# Fitting a nanobody to a Nocardia DUF397 protein

How can a binder grip a surface where small alanines and glycines lie among larger nonpolar side chains and polar groups? It must cover the greasy parts without stranding hydrogen-bonding groups away from water. That is the problem posed by this site on a DUF397 domain-containing protein from Nocardia.

Target sequence: MATTAGARSGDTGWFTSSRSNNGNQCVEVRFDGEAVLIRDSKYRRDPAADPAAEPVITVPAALWSDFLGALRAGRPHPGLGTEPTADGGMLLRHGTITLRYTAAEWQAFLAGVHDREFDRALAAPGR

Starting nanobody: QVQLVESGGGSVQAGGSLRLSCAASGNILSFFAMGWFRQGPGKEREGVASILTGIGIAYYTDSVKGRFTISQDNAKNTIYLQMNSLKPEDTAMYFCAGHKNPLSLFLDPETYDYWGRGTQVTVSS

Predicted starting complex, target first:
Amino acid sequence: MATTAGARSGDTGWFTSSRSNNGNQCVEVRFDGEAVLIRDSKYRRDPAADPAAEPVITVPAALWSDFLGALRAGRPHPGLGTEPTADGGMLLRHGTITLRYTAAEWQAFLAGVHDREFDRALAAPGR
Amino acid sequence: QVQLVESGGGSVQAGGSLRLSCAASGNILSFFAMGWFRQGPGKEREGVASILTGIGIAYYTDSVKGRFTISQDNAKNTIYLQMNSLKPEDTAMYFCAGHKNPLSLFLDPETYDYWGRGTQVTVSS
């Protein structure tokens, strides 16, 4: 039995759903030890934006796993808030941080969730 | 208030093909997802195929994978269902549907709020 040892290709940086494209970027996710970080690619496209002030949601990896399971069941999760916007997008909330995603950004993310692209086990080379 | 009108149903021999169309009276991108559902004789309505309208990614129930294809034409505000290799068990009333809820299940009819009147597909053996 070989559980993938080296947290390998999945521990280097930010990634997004394979369904995202340049014009519809994108929920970005990073695995960082026992935490998962989430940010909005739109923030960094503003040349006036302060990199030190970039909002980043940080949640425990276990909460992330439960959240992904809730999304696949069509349900919200109490630990990572979701609020639909009137234009079909999504607000993602944790603590004092709110990230706003367009409908297309959220669709790409949700498609990736259903394809298991954000599961930690799928990110590790050789289990 | 967007209306959905299906067309393209009819009778066909097993192994044949049909293409269903669903014309919307408004912008289909106002829906988070659209899809095709069916109800056979004595059966409950079930999901067949759905599409996330903003990115065009499709989902299918297992019994139609490889035989049916959902697609969209944003300029015509229309979705399609190409049905190939039809079987008698595909006989049903087919409904076009849409919803605006971004936390939905993609093939669950209870999450869809906008429905067409349906078009009959009959596959004879």

All structures, and every gain or loss in binding, are computed predictions that no experiment has checked. Residues are numbered sequentially along each chain, not by an antibody scheme. Mutations lie in the nanobody's binding loops, CDR1 to CDR3. Each mutant is built from and compared with the best design so far, and its mutations are kept only where stated.

## 1. F32Y, L103F, L105D

Problem: What follows from F32Y in CDR1 with L103F and L105D in CDR3?

Solution: Predicted binding is about unchanged. The nanobody shifts, and its Asp105 trades target Ala73 and Gly74 for Pro76 and a salt bridge to Arg75. Its Tyr32 keeps only packing on target Gln107, while Phe103 merely grazes the surface. Gains and losses may cancel.

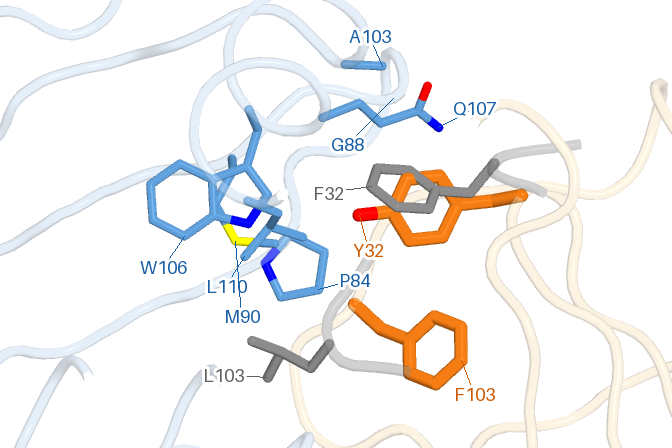
F32Y and L103F near target Met90, Trp106 and Gln107, with old side chains gray, new ones orange and target residues blue. The close-ups each come from a single predicted structure, whose polar contacts are dashed; the text goes by what most predictions agree on, which may be fewer bonds.

## 2. F32A, T53S, F106Y

Problem: How do F32A, T53S and F106Y, one in each loop, fare together?

Solution: They are predicted to impair binding severely, and no reliable pose emerges. Binder Phe32 originally covers target Trp106, Gln107 and Leu110, which alanine probably cannot do, but the other mutations may share the blame.

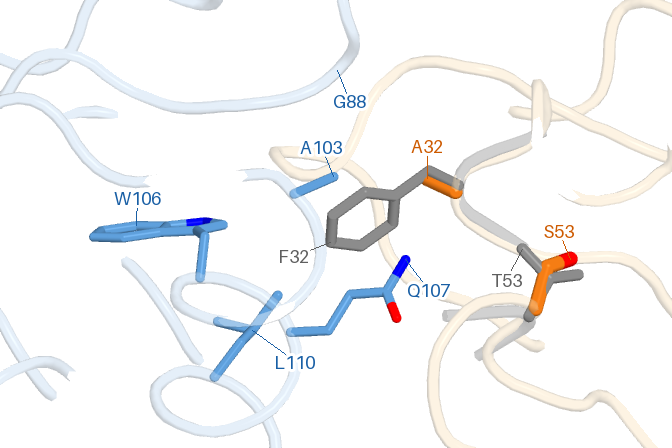
F32A and T53S overlaid on the earlier pose, near target Trp106 and Gln107.

## 3. F32Y

Problem: What does F32Y do alone?

Solution: The modelled interaction gets much weaker, with no dependable placement. The added hydroxyl may be hard to accommodate beside target Trp106 and Leu110. Mutant 1 tolerates it, but with other mutations and a shifted pose.

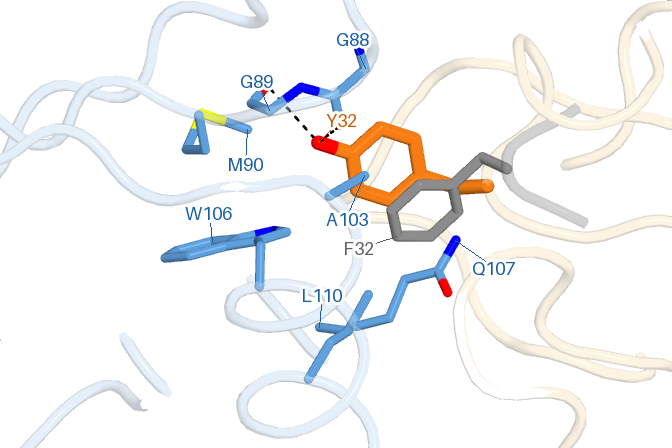
F32Y beside target Trp106, Gln107 and Leu110.

## 4. Y59W

Problem: What happens when Y59W enlarges a CDR2 ring?

Solution: The mutant underperforms in silico. Tryptophan rests against target Ala111, which tyrosine only brushes, so the contacts do not explain the loss.

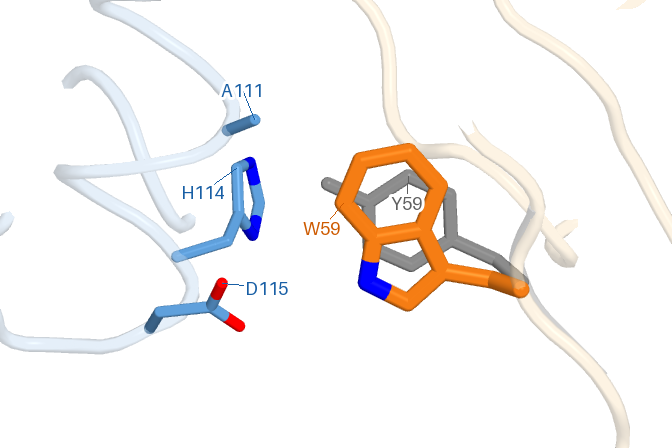
Y59W near target Ala111, His114 and Asp115.

## 5. I55V, I57V, L103A

Problem: What comes of trimming CDR2 with I55V and I57V, and CDR3 with L103A?

Solution: A far weaker binder is expected, and its pose is uncertain. Beforehand, binder Ile55 lies along target Ala104, Gln107 and Ala108, Ile57 meets target Arg19, and Leu103 meets target Pro76 and Met90. Shortening them together plausibly loosens this packing.

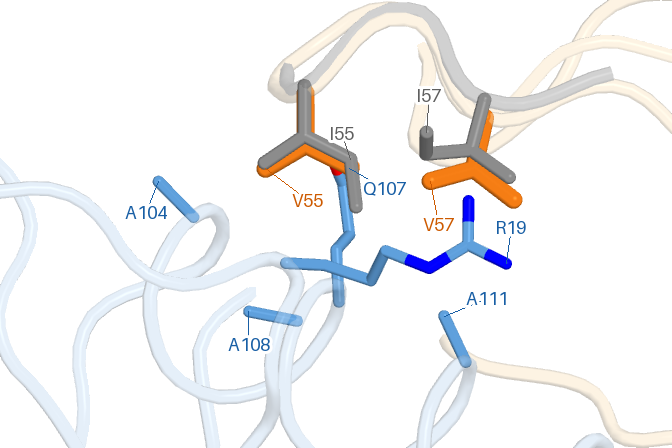
I55V and I57V overlaid on the earlier pose, near target Arg19, Ala104 and Gln107.

## 6. L52S

Problem: How does L52S in CDR2 affect the complex?

Solution: It is predicted to impair binding greatly, leaving no trustworthy pose. Binder Leu52 leans on target Gln107, and a small polar serine probably cannot replace that cover.

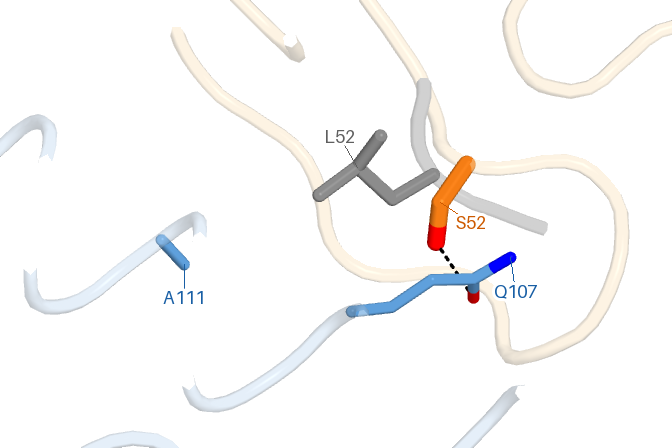
L52S beside target Gln107 and Ala111.

## 7. F32L

Problem: What if F32L makes this CDR1 side chain aliphatic?

Solution: The mutant underperforms badly in silico and cannot be placed reliably. Leucine is still hydrophobic, so the patch around target Trp106 seems to need phenylalanine's size or flat shape as well.

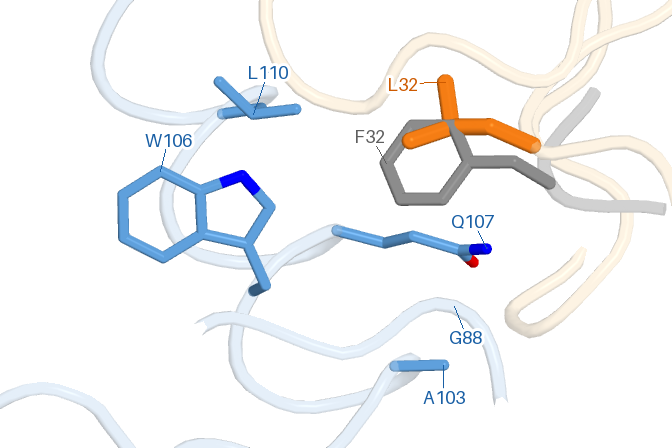
F32L near target Trp106, Gln107 and Leu110.

## 8. P102E

Problem: What results when P102E adds a charge to CDR3?

Solution: The modelled interaction becomes far weaker, without a settled pose. Binder Pro102 sits against target Pro84 and Met90, and its backbone hydrogen-bonds to Trp106. Glutamate probably suits these nonpolar neighbors poorly and may also loosen the loop.

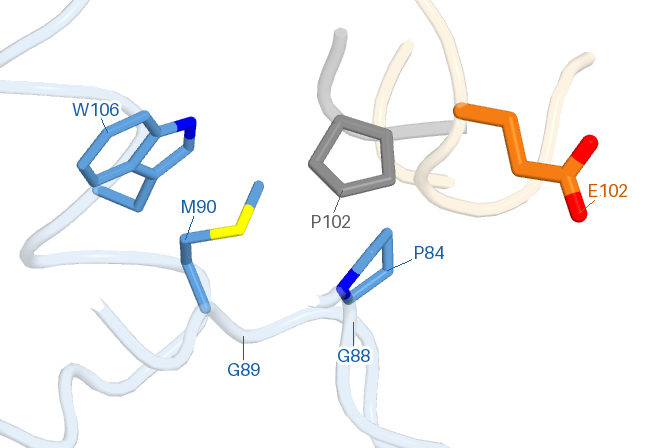
P102E overlaid on the earlier pose, near target Pro84, Met90 and Trp106.

## 9. T53H, P102W, L103F

Problem: How does T53H in CDR2 combine with P102W and L103F in CDR3?

Solution: This is expected to be a much weaker binder, with no clear docking position. Tryptophan may crowd the proline's place by target Pro84 and Met90, although its effect is not isolated.

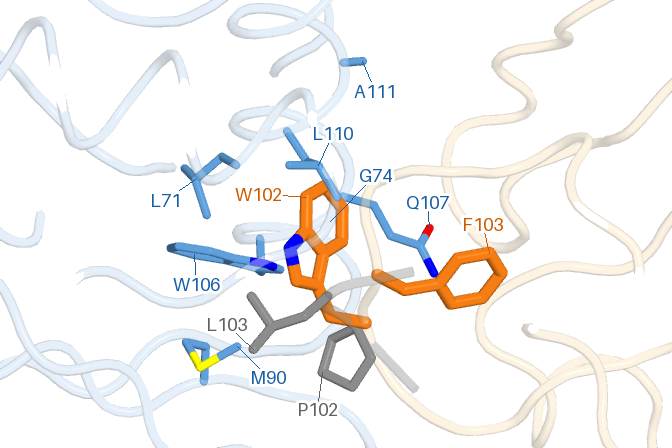
P102W and L103F overlaid on the earlier pose, near target Leu71, Met90 and Trp106.

## 10. F32Y, L52Y, S104A

Problem: What do F32Y, L52Y and S104A do across the three loops?

Solution: Together they are predicted to impair binding sharply, and the pose is unresolved. Both tyrosines replace residues that touch target Gln107 and may crowd it, whereas the original binder Ser104 hardly reaches target Gly74.

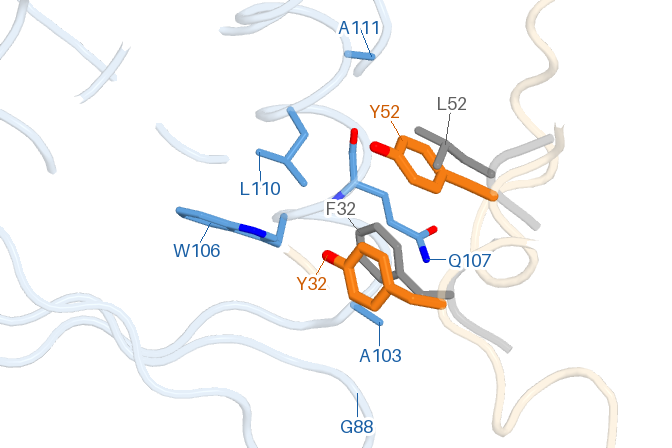
F32Y and L52Y around target Trp106, Gln107 and Ala111.

## 11. F32V, L52T, L103F

Problem: What if F32V and L52T shrink CDR1 and CDR2 residues while L103F enlarges one in CDR3?

Solution: The modelled interaction gets weaker. In a shifted pose, binder Phe103 spreads over target Leu71, Gly74 to Pro76, Thr82 and Met90. However, binder Val32 has no lasting contact, and Gly54 and Ile55 lose their backbone hydrogen bonds to target Gln107, which may outweigh the new packing.

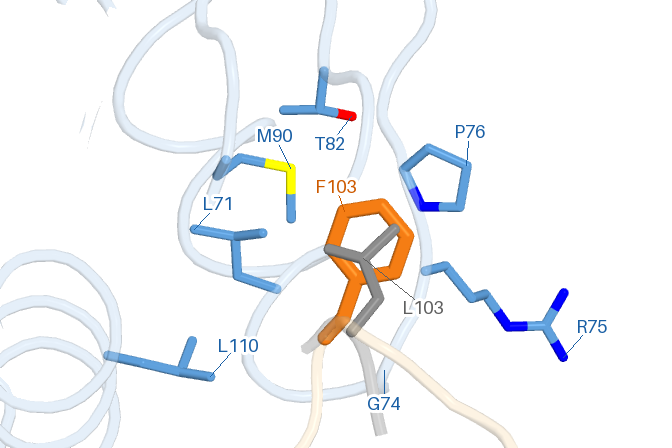
L103F among target Leu71, Pro76, Thr82 and Met90.

## 12. G54A

Problem: What happens when G54A adds a methyl group to CDR2?

Solution: It is predicted to improve binding greatly, and this mutant becomes the best design so far. Glycine offers only a backbone hydrogen bond to target Gln107. Alanine keeps it and also nestles against Ala103, Ala104 and Gln107 on the target helix. The methyl probably fills a small gap and may steady the loop, since alanine allows fewer backbone conformations.

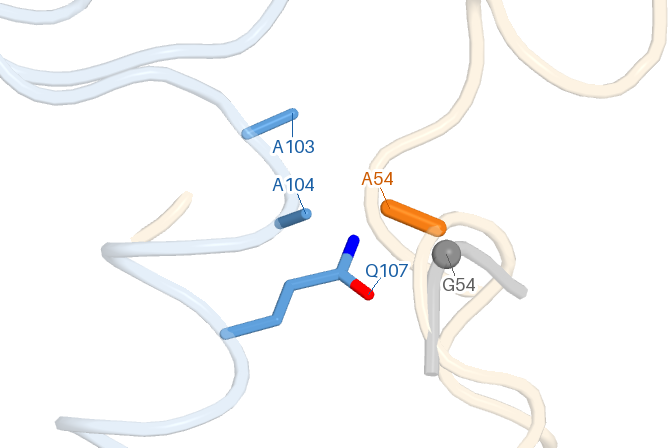
G54A beside target Ala103, Ala104 and Gln107.

## 13. I57V, L103Y, S104L

Problem: How do I57V in CDR2 and L103Y and S104L in CDR3 fare?

Solution: The mutant outperforms the best design so far in silico, so all three mutations join G54A. Binder Val57 still meets target Arg19, and Leu104 gains a hold on target Gly74. Binder Tyr103 retains leucine's contacts with target Pro76, Thr82 and Met90, adds Leu71, Gly74 and Arg75, and hydrogen-bonds to Thr82. A ring with a polar tip plausibly suits this mixed surface, but the credit belongs to the set.

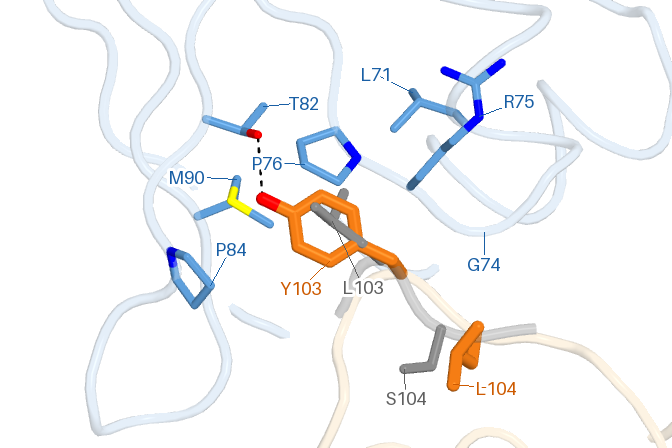
L103Y and S104L near target Gly74, Pro76, Thr82 and Met90.

## 14. I55M, L105M, F106I

Problem: What follows from the nonpolar swaps I55M in CDR2 and L105M and F106I in CDR3?

Solution: A much weaker binder is expected. In the best design so far, binder Leu105 covers target Leu110 and His114, and Phe106 covers target Ala73 and Gly74, the reverse of their starting roles. The mutant shifts: its Ile106 moves to target Gln107, Met55 leaves the helix for target Asp87, and Phe32 loses target Trp106 and Gln107. Hydrophobicity alone seems insufficient to preserve the fit.

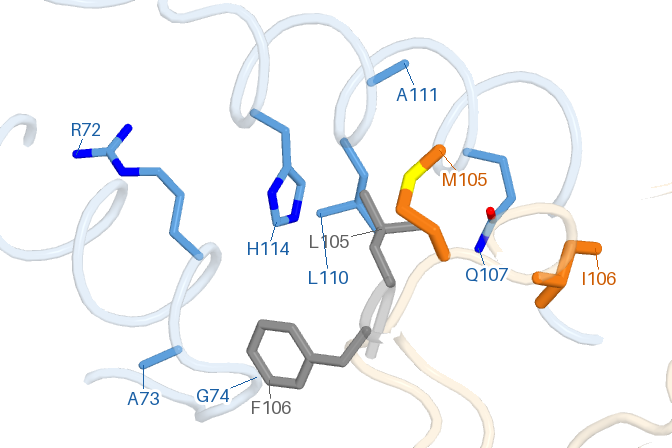
L105M and F106I with target Gly74, Gln107, Leu110 and His114.

## 15. L52Q, Y103W, F106Y

Problem: What is the effect of L52Q in CDR2 with Y103W and F106Y in CDR3?

Solution: The modelled interaction gets far weaker. Binder Gln52 gains a hydrogen bond to the backbone of target Gln107, but Trp103 loses target Met90 and the bond to Thr82. Binder Tyr106 and Leu105 also give up their packing. One new bond apparently cannot repay these losses.

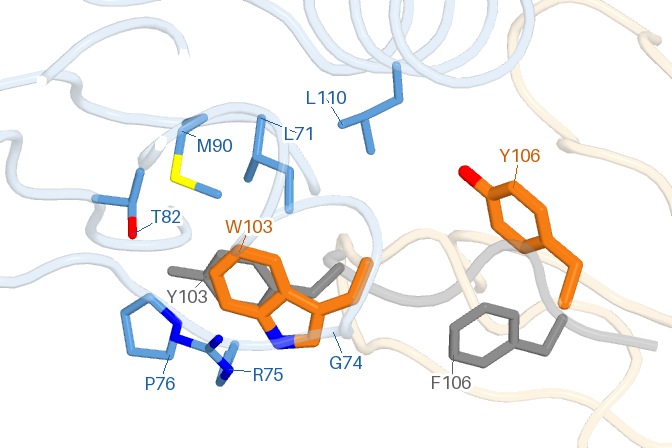
Y103W and F106Y near target Thr82, Met90 and Leu110.

## 16. L52V, I55T, L105Y

Problem: How do L52V and I55T in CDR2 combine with L105Y in CDR3?

Solution: The mutant underperforms by a wide margin in silico. Its Tyr105 holds target Leu110 and His114 and adds Ala111, but the nanobody moves, taking Val52 and Thr55 from target Gln107 to Asp87. Binder Phe32 loses its helix contacts with target Trp106 and Gln107. The smaller CDR2 residues may anchor the loop less well.

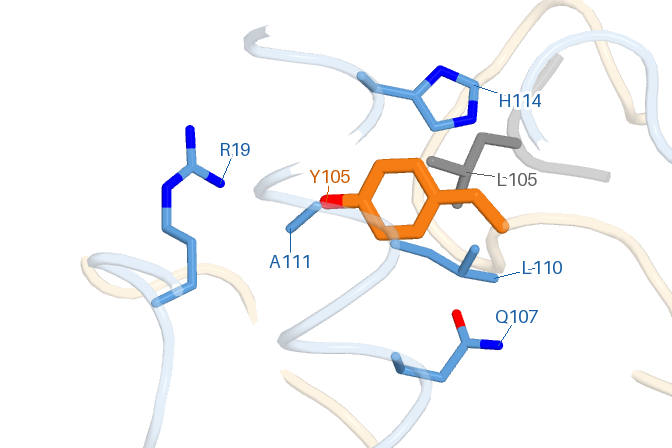
L105Y near target Leu110, Ala111 and His114.

## 17. V57I, P102L, L105Y

Problem: What happens with V57I in CDR2 plus P102L and L105Y in CDR3?

Solution: The set is predicted to impair binding heavily. Binder Ile57 still touches target Arg19, while Leu102 keeps proline's packing but lacks its backbone bond to target Trp106. Binder Tyr105 swings to target Arg72 through Gly74, and Tyr103 loses target Pro76, Thr82 and Met90. Proline may help shape CDR3, though this mutant cannot establish that.

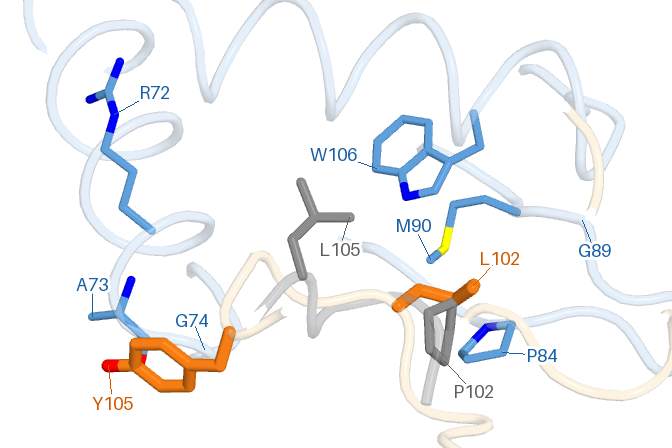
P102L and L105Y near target Ala73, Pro84, Met90 and Trp106.

## 18. F32W

Problem: What does the larger ring of F32W do in CDR1?

Solution: The mutant is expected to be a weaker binder. Tryptophan keeps target Trp106 and Gln107, including the backbone bond, but loses Leu110. Binder Phe106 also leaves target Ala73 and Gly74, suggesting that the added bulk disturbs CDR3.

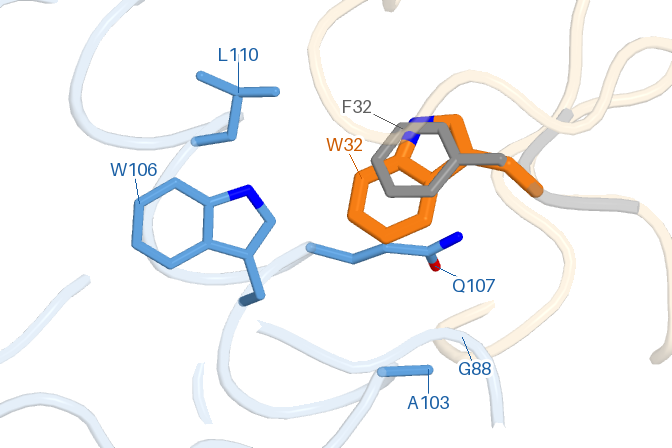
F32W beside target Trp106, Gln107 and Leu110.

## What this target wants from a binder

The best design overall is mutant 13, which carries G54A, I57V, L103Y and S104L and is predicted to bind far better than the starting nanobody.

Final sequence: QVQLVESGGGSVQAGGSLRLSCAASGNILSFFAMGWFRQGPGKEREGVASILTAIGVAYYTDSVKGRFTISQDNAKNTIYLQMNSLKPEDTAMYFCAGHKNPYLLFLDPETYDYWGRGTQVTVSS

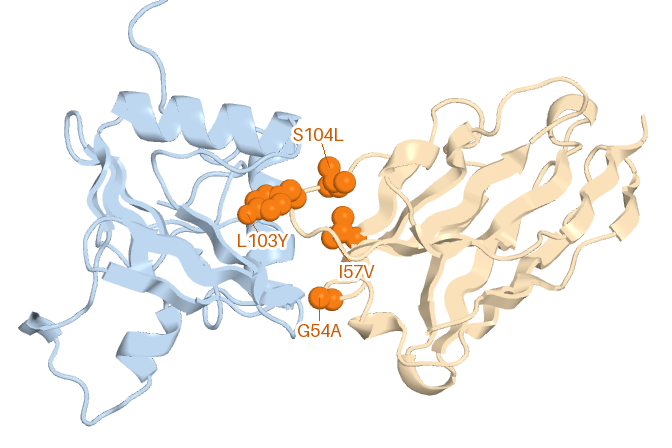
The final complex, with the target pale blue, the binder pale orange and side chains that differ from the start as orange spheres.

The predictions favor close nonpolar packing around target Gln107 by binder Phe32, Leu52, Ala54 and Ile55, with backbone hydrogen bonds from positions 32, 54 and 55. Single mutations give the clearest evidence: phenylalanine at 32, leucine over serine at 52, and alanine over glycine at 54.

In CDR3, they favor proline at 102 against target Pro84 and Met90, tyrosine at 103 reaching target Thr82, and hydrophobic residues at 104 to 106 covering target Ala73, Gly74, Leu110 and His114. These preferences rest mostly on combined mutations and are less certain.

The predictions argue against resizing the binder's ring at 32, placing glutamate at 102 or tryptophan at 59, and accepting new contacts that come with CDR2 leaving the target helix.